Designing a minibinder against a Fusarium HD/PDEase domain-containing protein

The target is an HD/PDEase domain-containing protein from Fusarium.

Target sequence: MSSDISALVLDMVPDNLACHRALDLAREALPVPILNHSLRVYLLARFLGKKEGFPFVSEGQIGLLFVAAILHDAGASRLYNGTQRFEICSADCAKDHLIKHGYSEAEAHQVWTAIAVHTSPGIAERIDPLSRLIRLAVRSDFGSDEYRRSIGVGEYCKEIEGFLPRLDPEKALGDAVVK

Starting binder sequence: MKEVEEILRSVGIDPEVFLSDPLQRALVRLMKKYDPEHIKELIKKYKESPVKRQKLISFIRLFED

Predicted complex (target, then binder):
């Protein structure tokens, strides 16, 4: 199980240092249910982006999507929580990570925004493509079978849950944000 | 709806101050996925801290329509 997941995880990571280090941060900070949720969010956001015509196709754009997805719940972890809302702590973590790895302030702000608003339905979907994709992916991963079918992700959700099992992520996240 | 209000009152939260209609619907959806007693215990942990209350609200909003 762990070796198979490790191979699949490595294949998912965009080929750049910022993404590999972001995965390292997430693996250190997040319990497995939340880590798996974050990886599924990345896969769902890519799927939805292609489906909705919002391609994040360049290596740089895919990297921003990966970092946004993999770190979007980092602020619920012991390592990165604080006095702000957990999504703001997550957004700060991701922004700082991108700046450290040489991304522009504009790129880092784009990711910060997507993470900051992913808990704000009705707002996130209308800001920009990255914010929309992250929000829809999170909604899909926590969504009913009916919602998933309505936006065309039902079969894909089942597929990715096969190698990234859910492990009750709603409970895990709820318990984590307590801190 | 009545169950959500009872849980909030049981931990000393005024439902009229805490909930909008979207948040009430989100809590109902969350309660359907989890045992209501688990949700009650989660909410209880946040009742005396404004910071934890805001984190709880952020978490609940993930389940809005």

All structures and binding changes described here are computed predictions, not experimental observations.

The first candidate makes the substitution Phe59→Tyr in the binder's fourth helix, and predicted affinity is essentially unchanged. Phe59 rests against the target's Leu173 and Gly174. Tyrosine keeps that packing, reaches Val177 and forms a hydrogen bond to the backbone of Glu170. The new bond may only repay the cost of taking a hydroxyl out of water. The starting design remains the incumbent.

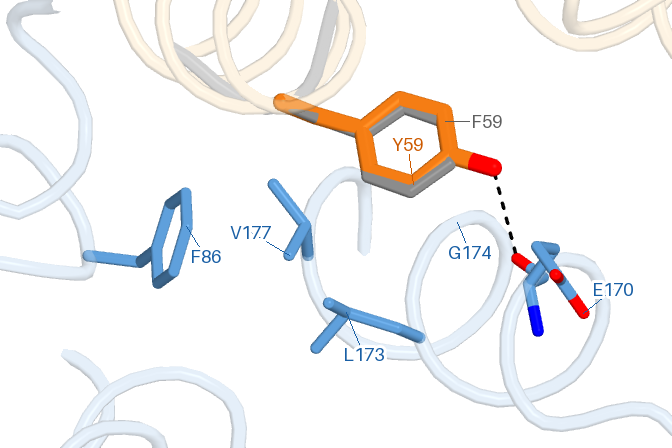
Phe59→Tyr near target Glu170, Leu173, Gly174 and Val177, with the old side chain gray, the new one orange and target residues blue. Each close-up shows one of several predicted models, with close polar atoms joined by dashes; some don't hold up in repeat predictions, and the text doesn't count them.

The next candidate combines Lys33→Arg, Leu62→Phe and Glu64→Leu, which is predicted to weaken binding greatly. In the incumbent, Lys33 in the second helix forms a salt bridge with the target's Glu170 and a hydrogen bond to the backbone of Phe142. Binder residues Leu62 and Glu64 lie against target Thr119 and Pro121, respectively. The candidate has no reliable bound structure, so the damage cannot be traced to any one change.

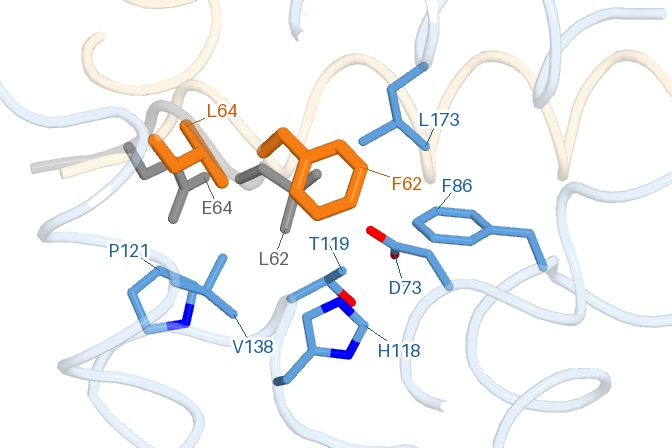
Leu62→Phe and Glu64→Leu near target His118, Thr119, Pro121 and Val138.

With Arg29→Leu, Phe59→His and Glu64→Arg, predicted affinity falls sharply. Arg29 only grazes the target's Phe142, Gly143 and Ser144. Histidine puts a smaller, more polar ring where Phe59 meets target Leu173, and arginine reverses the charge beside target Pro121. Either could be costly, but the modelled complex is too uncertain to tell.

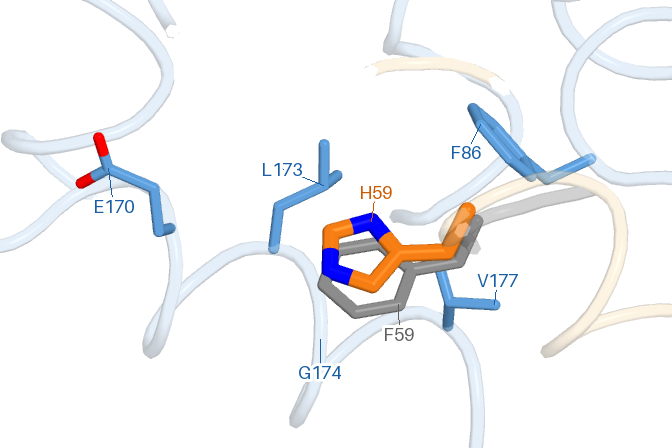
Phe59→His beside target Phe86, Leu173, Gly174 and Val177.

Tyr34→Val, Val51→Ile and Asp65→Pro together are expected to help a great deal. In the loop after the second helix, valine keeps the tyrosine's packing on target Glu170 and Lys171 but gives up its hydrogen bonds to their backbone. Ile51 touches target Thr83, as valine did. At the binder's C terminus, Asp65 brushed target Arg139, while proline lightly touches both Arg139 and Pro121. The binder's Leu62 also gains contact with His118. A smaller loop residue and a stiffer tail may let the binder seat better, though their contributions cannot be separated. This candidate becomes the incumbent.

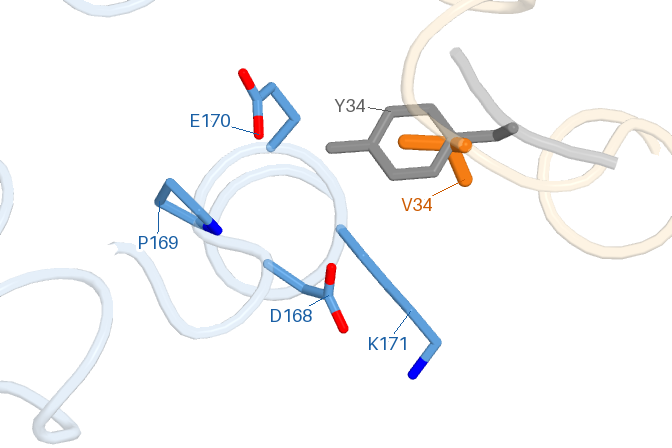
Tyr34→Val next to target Asp168, Pro169, Glu170 and Lys171.

A candidate carrying Lys33→Arg, Leu42→Ala and Phe59→Trp shows a large drop in predicted affinity. Arginine preserves the salt bridge to target Glu170 and adds a backbone hydrogen bond with Gly143, but sits near the positive Arg148 as well as Arg166. In the third helix, alanine loses the leucine's packing on target Gly174. Tryptophan bonds to the Glu170 backbone but loses the contact Phe59 now makes with Val177. The binder's His38 also loses a hydrogen bond to Asp175, and Leu62 leaves His118. The added bonds apparently cannot make up for a poorer fit.

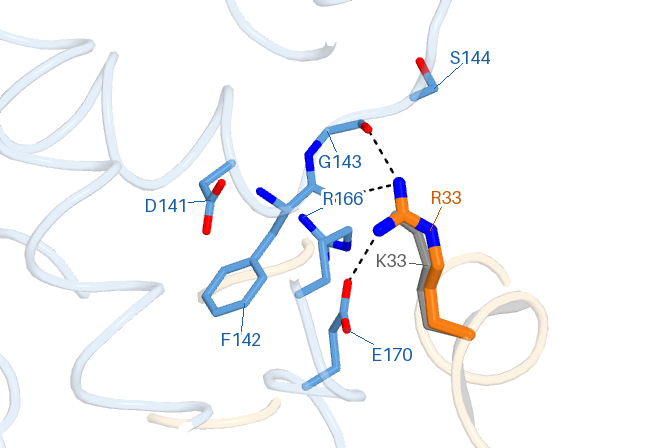
Lys33→Arg among target Phe142, Gly143, Arg166 and Glu170.

Lys33→Tyr, Leu56→Trp and Phe59→Leu are expected to hurt badly, and no dependable binding mode emerges. Tyrosine cannot supply the charge that pairs with target Glu170. Tryptophan adds much bulk where Leu56 meets target Val178, and leucine removes the ring lying over Leu173, Gly174 and Val177. Any of these could contribute.

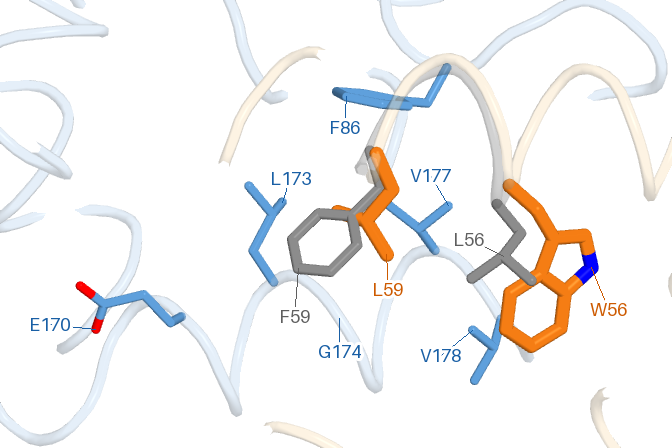
Phe59→Leu and Leu56→Trp facing target Leu173, Gly174, Val177 and Val178.

The single substitution Leu42→Pro is predicted to weaken binding severely. Proline still touches target Gly174 and adds Val178, but the binder's Lys33 loses its packing and salt bridge with Glu170. Proline lacks the amide hydrogen that helical bonding needs, so it plausibly distorts the third helix and shifts contacts some distance away.

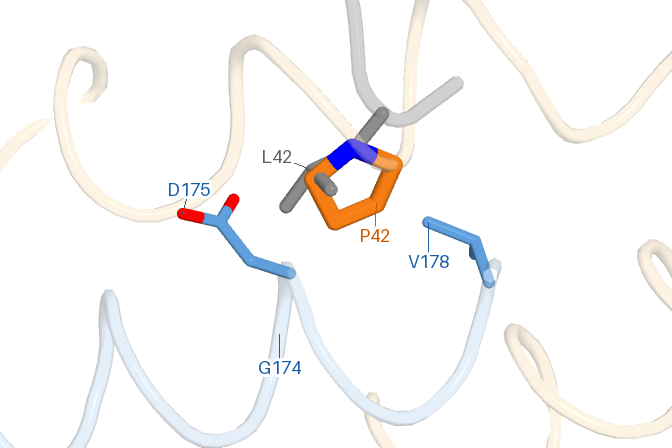
Leu42→Pro opposite target Gly174, Asp175 and Val178.

Predicted affinity falls with Lys45→Ala, Ile51→Leu and Glu64→Gln. Ala45 still meets target Val178, and Leu51 still meets Thr83. Gln64 keeps the backbone hydrogen bond that Glu64 has with target Arg135 in the incumbent, but leaves Pro121. The binder's Lys52 gains a hydrogen bond to the Val178 backbone, while Lys33 again parts from Glu170. The lost salt bridge may explain the decline, though which substitution causes it is unclear.

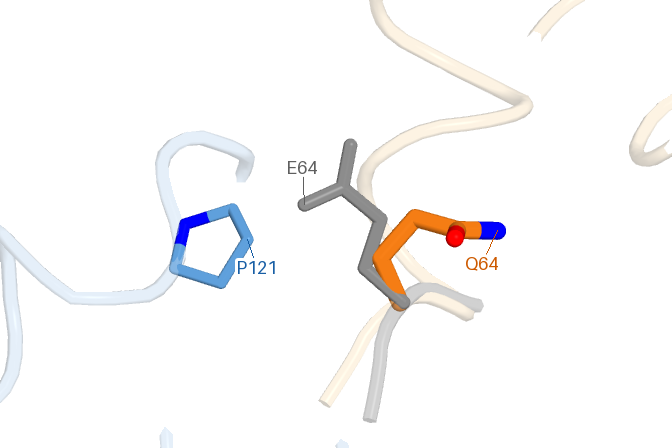
Glu64→Gln beside target Pro121.

The next candidate introduces Leu30→Ala, Leu42→Ala and Phe63→Asn, at a heavy cost in predicted affinity. Leu30 only skims target Glu170, but Leu42 covers Gly174, and Phe63 in the fourth helix lies against Phe142 and Glu170. Removing this much hydrophobic bulk could undermine both the interface and the binder's core. No trustworthy complex is available to distinguish the two.

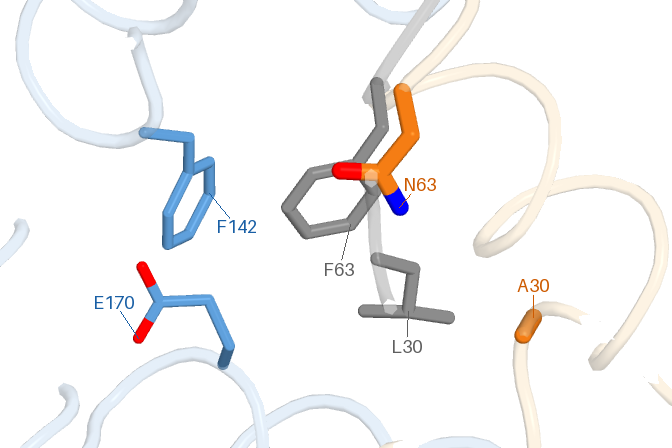
Phe63→Asn and Leu30→Ala near target Phe142 and Glu170.

Phe59→Asp, Glu64→Asn and Pro65→Val are also expected to hurt greatly, and leave the binder's placement uncertain. Aspartate puts a short, charged side chain where a ring covered the target's nonpolar Leu173, Gly174 and Val177, a likely mismatch. The other substitutions alter the tail near target Pro121, Arg135 and Arg139, and may share responsibility.

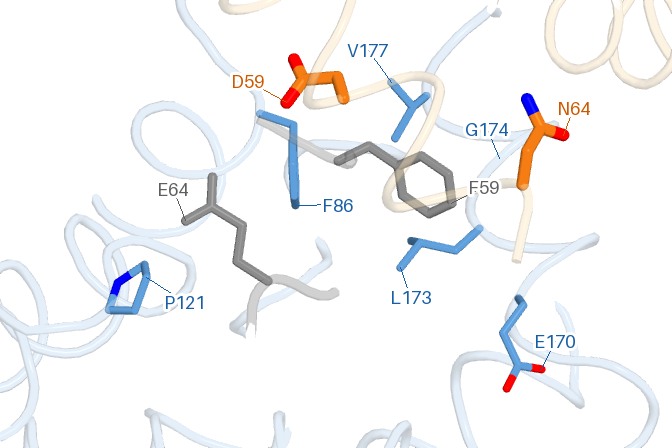
Phe59→Asp and Glu64→Asn with target Pro121, Leu173, Gly174 and Val177.

For Leu42→Glu, Leu56→Ala and Pro65→Glu, predicted affinity drops steeply. Glu42 trades packing on target Gly174 for a position near the similarly charged Asp175. Ala56 only brushes target Val177 and Val178, where leucine sat firmly on Val178. Glu65 gains a backbone hydrogen bond to target Arg139, and the binder's Leu62 reaches Phe142. Repulsion and lost nonpolar contact probably outweigh these gains.

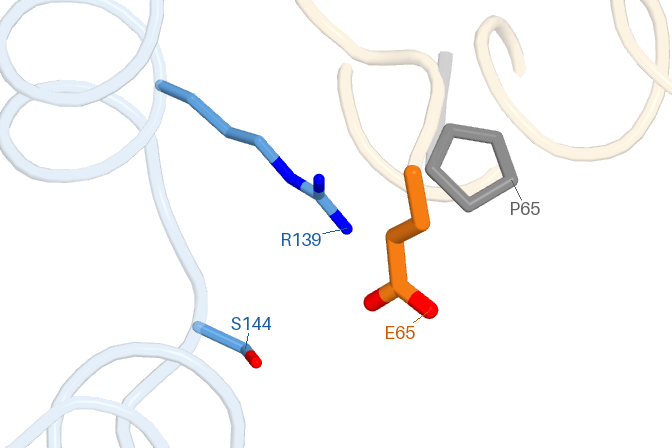
Pro65→Glu near target Arg139 and Ser144.

Gln24→Lys, in the second helix, is predicted to strengthen binding. Neither side chain makes lasting contact with the target, so the contacts do not explain the gain. An effect on the binder's helix or overall charge is possible. The candidate replaces the incumbent.

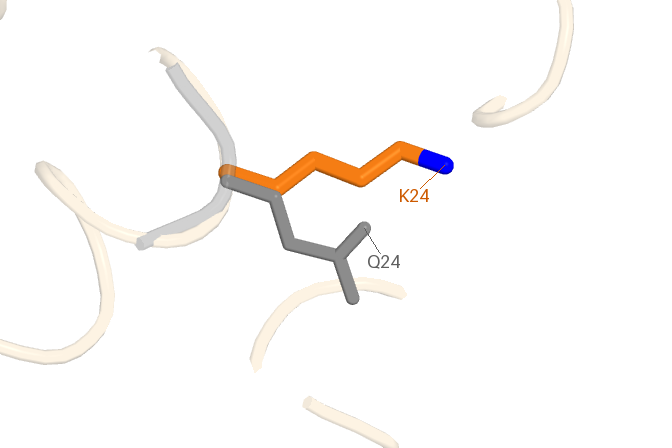
Gln24→Lys, with no target residue close enough to be drawn.

With Asp21→Val, Tyr46→Met and Glu64→Gln, predicted affinity rises. Positions 21 and 46, in the second and third helices, have no persistent target contact before or after the change. This time Gln64 stays on target Pro121 and loses the backbone hydrogen bond to Arg135, while the binder's Gln54 gains packing on Arg85. These small shifts give no clear explanation. Glu64→Gln also appeared in a less favorable candidate, so its own effect is unresolved. All three substitutions pass into the new incumbent.

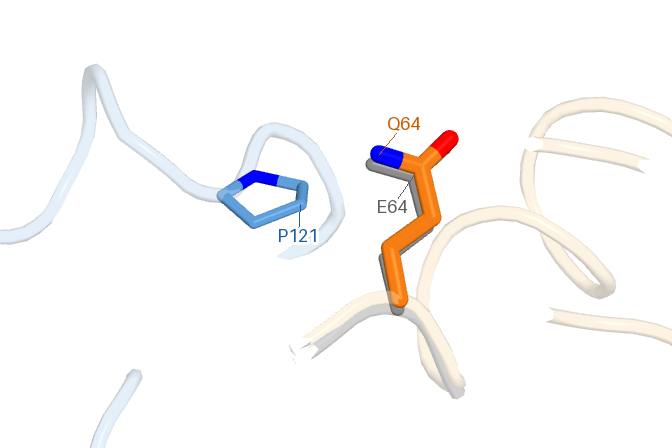
Glu64→Gln next to target Pro121.

Leu30→Phe, Ser58→Gln and Arg61→Gln are predicted to weaken binding substantially. Phe30 meets target Glu170 more fully than leucine did. In the fourth helix, Ser58 hydrogen-bonds to target Arg85 and Glu87 and touches Phe86. Glutamine merely rests against Arg85 and Glu87, leaves Phe86 and bonds to Thr119 instead. Gln61 removes a like-charge approach to Arg85 but loses most of the arginine's packing on Thr119 and Pro121. The binder's Lys33 also loses its bond to the Phe142 backbone. The new contacts seem a poor exchange for the compact network around serine and the reach of arginine.

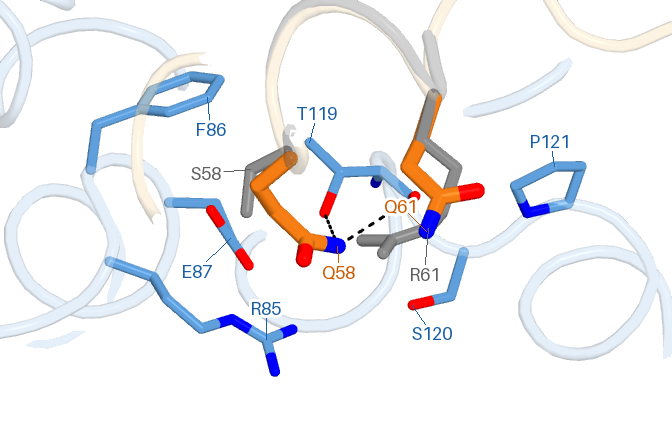
Ser58→Gln and Arg61→Gln near target Arg85, Phe86, Glu87, Thr119 and Pro121.

Glu41→Lys makes no appreciable difference to predicted affinity. This third-helix position has no stable target contact with either charge, which fits the neutral result. The incumbent stands.

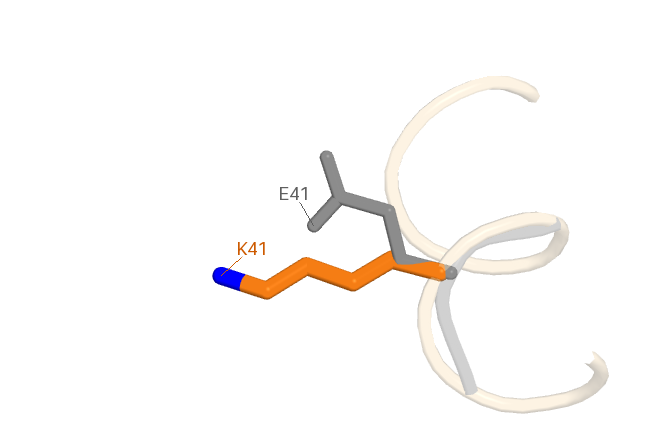
Glu41→Lys, with no target residue near enough to be shown.

Leu62→Phe on its own is expected to hurt considerably. Leucine sits against target His118 and Thr119, with a backbone hydrogen bond to Arg135. Phenylalanine keeps these contacts and adds packing on Arg135, Val138 and Phe142, and the binder's Gln54 gains a bond to the Thr83 backbone. However, Lys33 loses its hydrogen bond to the Phe142 backbone. The ring may be too large for the site, nudging the binder out of position even as it touches more of the target. It may also have contributed to the earlier loss alongside Lys33→Arg and Glu64→Leu.

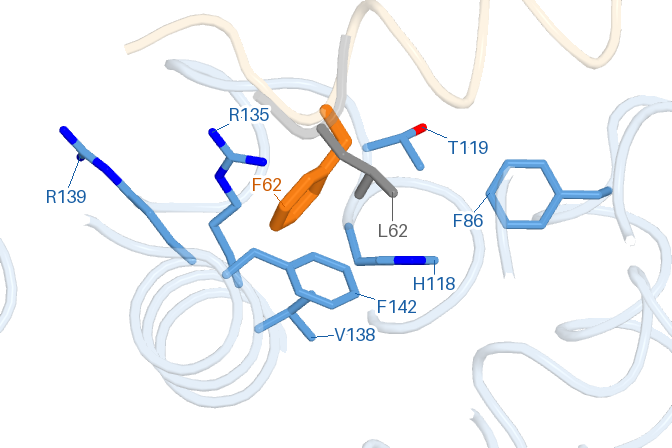
Leu62→Phe among target His118, Thr119, Arg135, Val138 and Phe142.

The best design overall is the incumbent, which carries Asp21→Val, Gln24→Lys, Tyr34→Val, Tyr46→Met, Val51→Ile, Glu64→Gln and Asp65→Pro. It is predicted to bind far more strongly than the starting design, and its interface is modelled with confidence.

Final binder sequence: MKEVEEILRSVGIDPEVFLSVPLKRALVRLMKKVDPEHIKELIKKMKESPIKRQKLISFIRLFQP

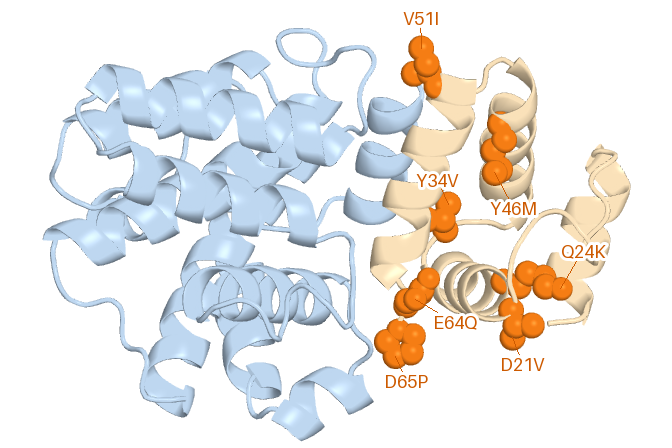
The final complex, with the target pale blue, the binder pale orange and side chains that differ from the start as orange spheres.

Against this target, the predictions favor nonpolar coverage of the helix bearing Leu173, Gly174, Val177 and Val178, supplied by leucines at binder positions 42 and 56 and phenylalanine or tyrosine at 59. They favor Lys33 paired with target Glu170 and bonded to the Phe142 backbone, with Phe63 against the same residues and His38 bonded to Asp175. Elsewhere they favor the small, polar Ser58 at target Arg85 and Glu87, the long Arg61 over Thr119 and Pro121, and leucine at 62 against His118 and Thr119. Much of this rests on combined substitutions, as does the preference for Val34, Ile51 and Pro65 as a set. Positions off the interface also deserve attention, as the predicted gain from Lys24 shows.

The clearest things to avoid are proline at binder position 42 and phenylalanine at 62, each strongly disfavored on its own. Less directly, the predictions argue against an acidic side chain near target Asp175, a small or charged residue at 59, and extra contacts gained at the expense of those Lys33 already makes.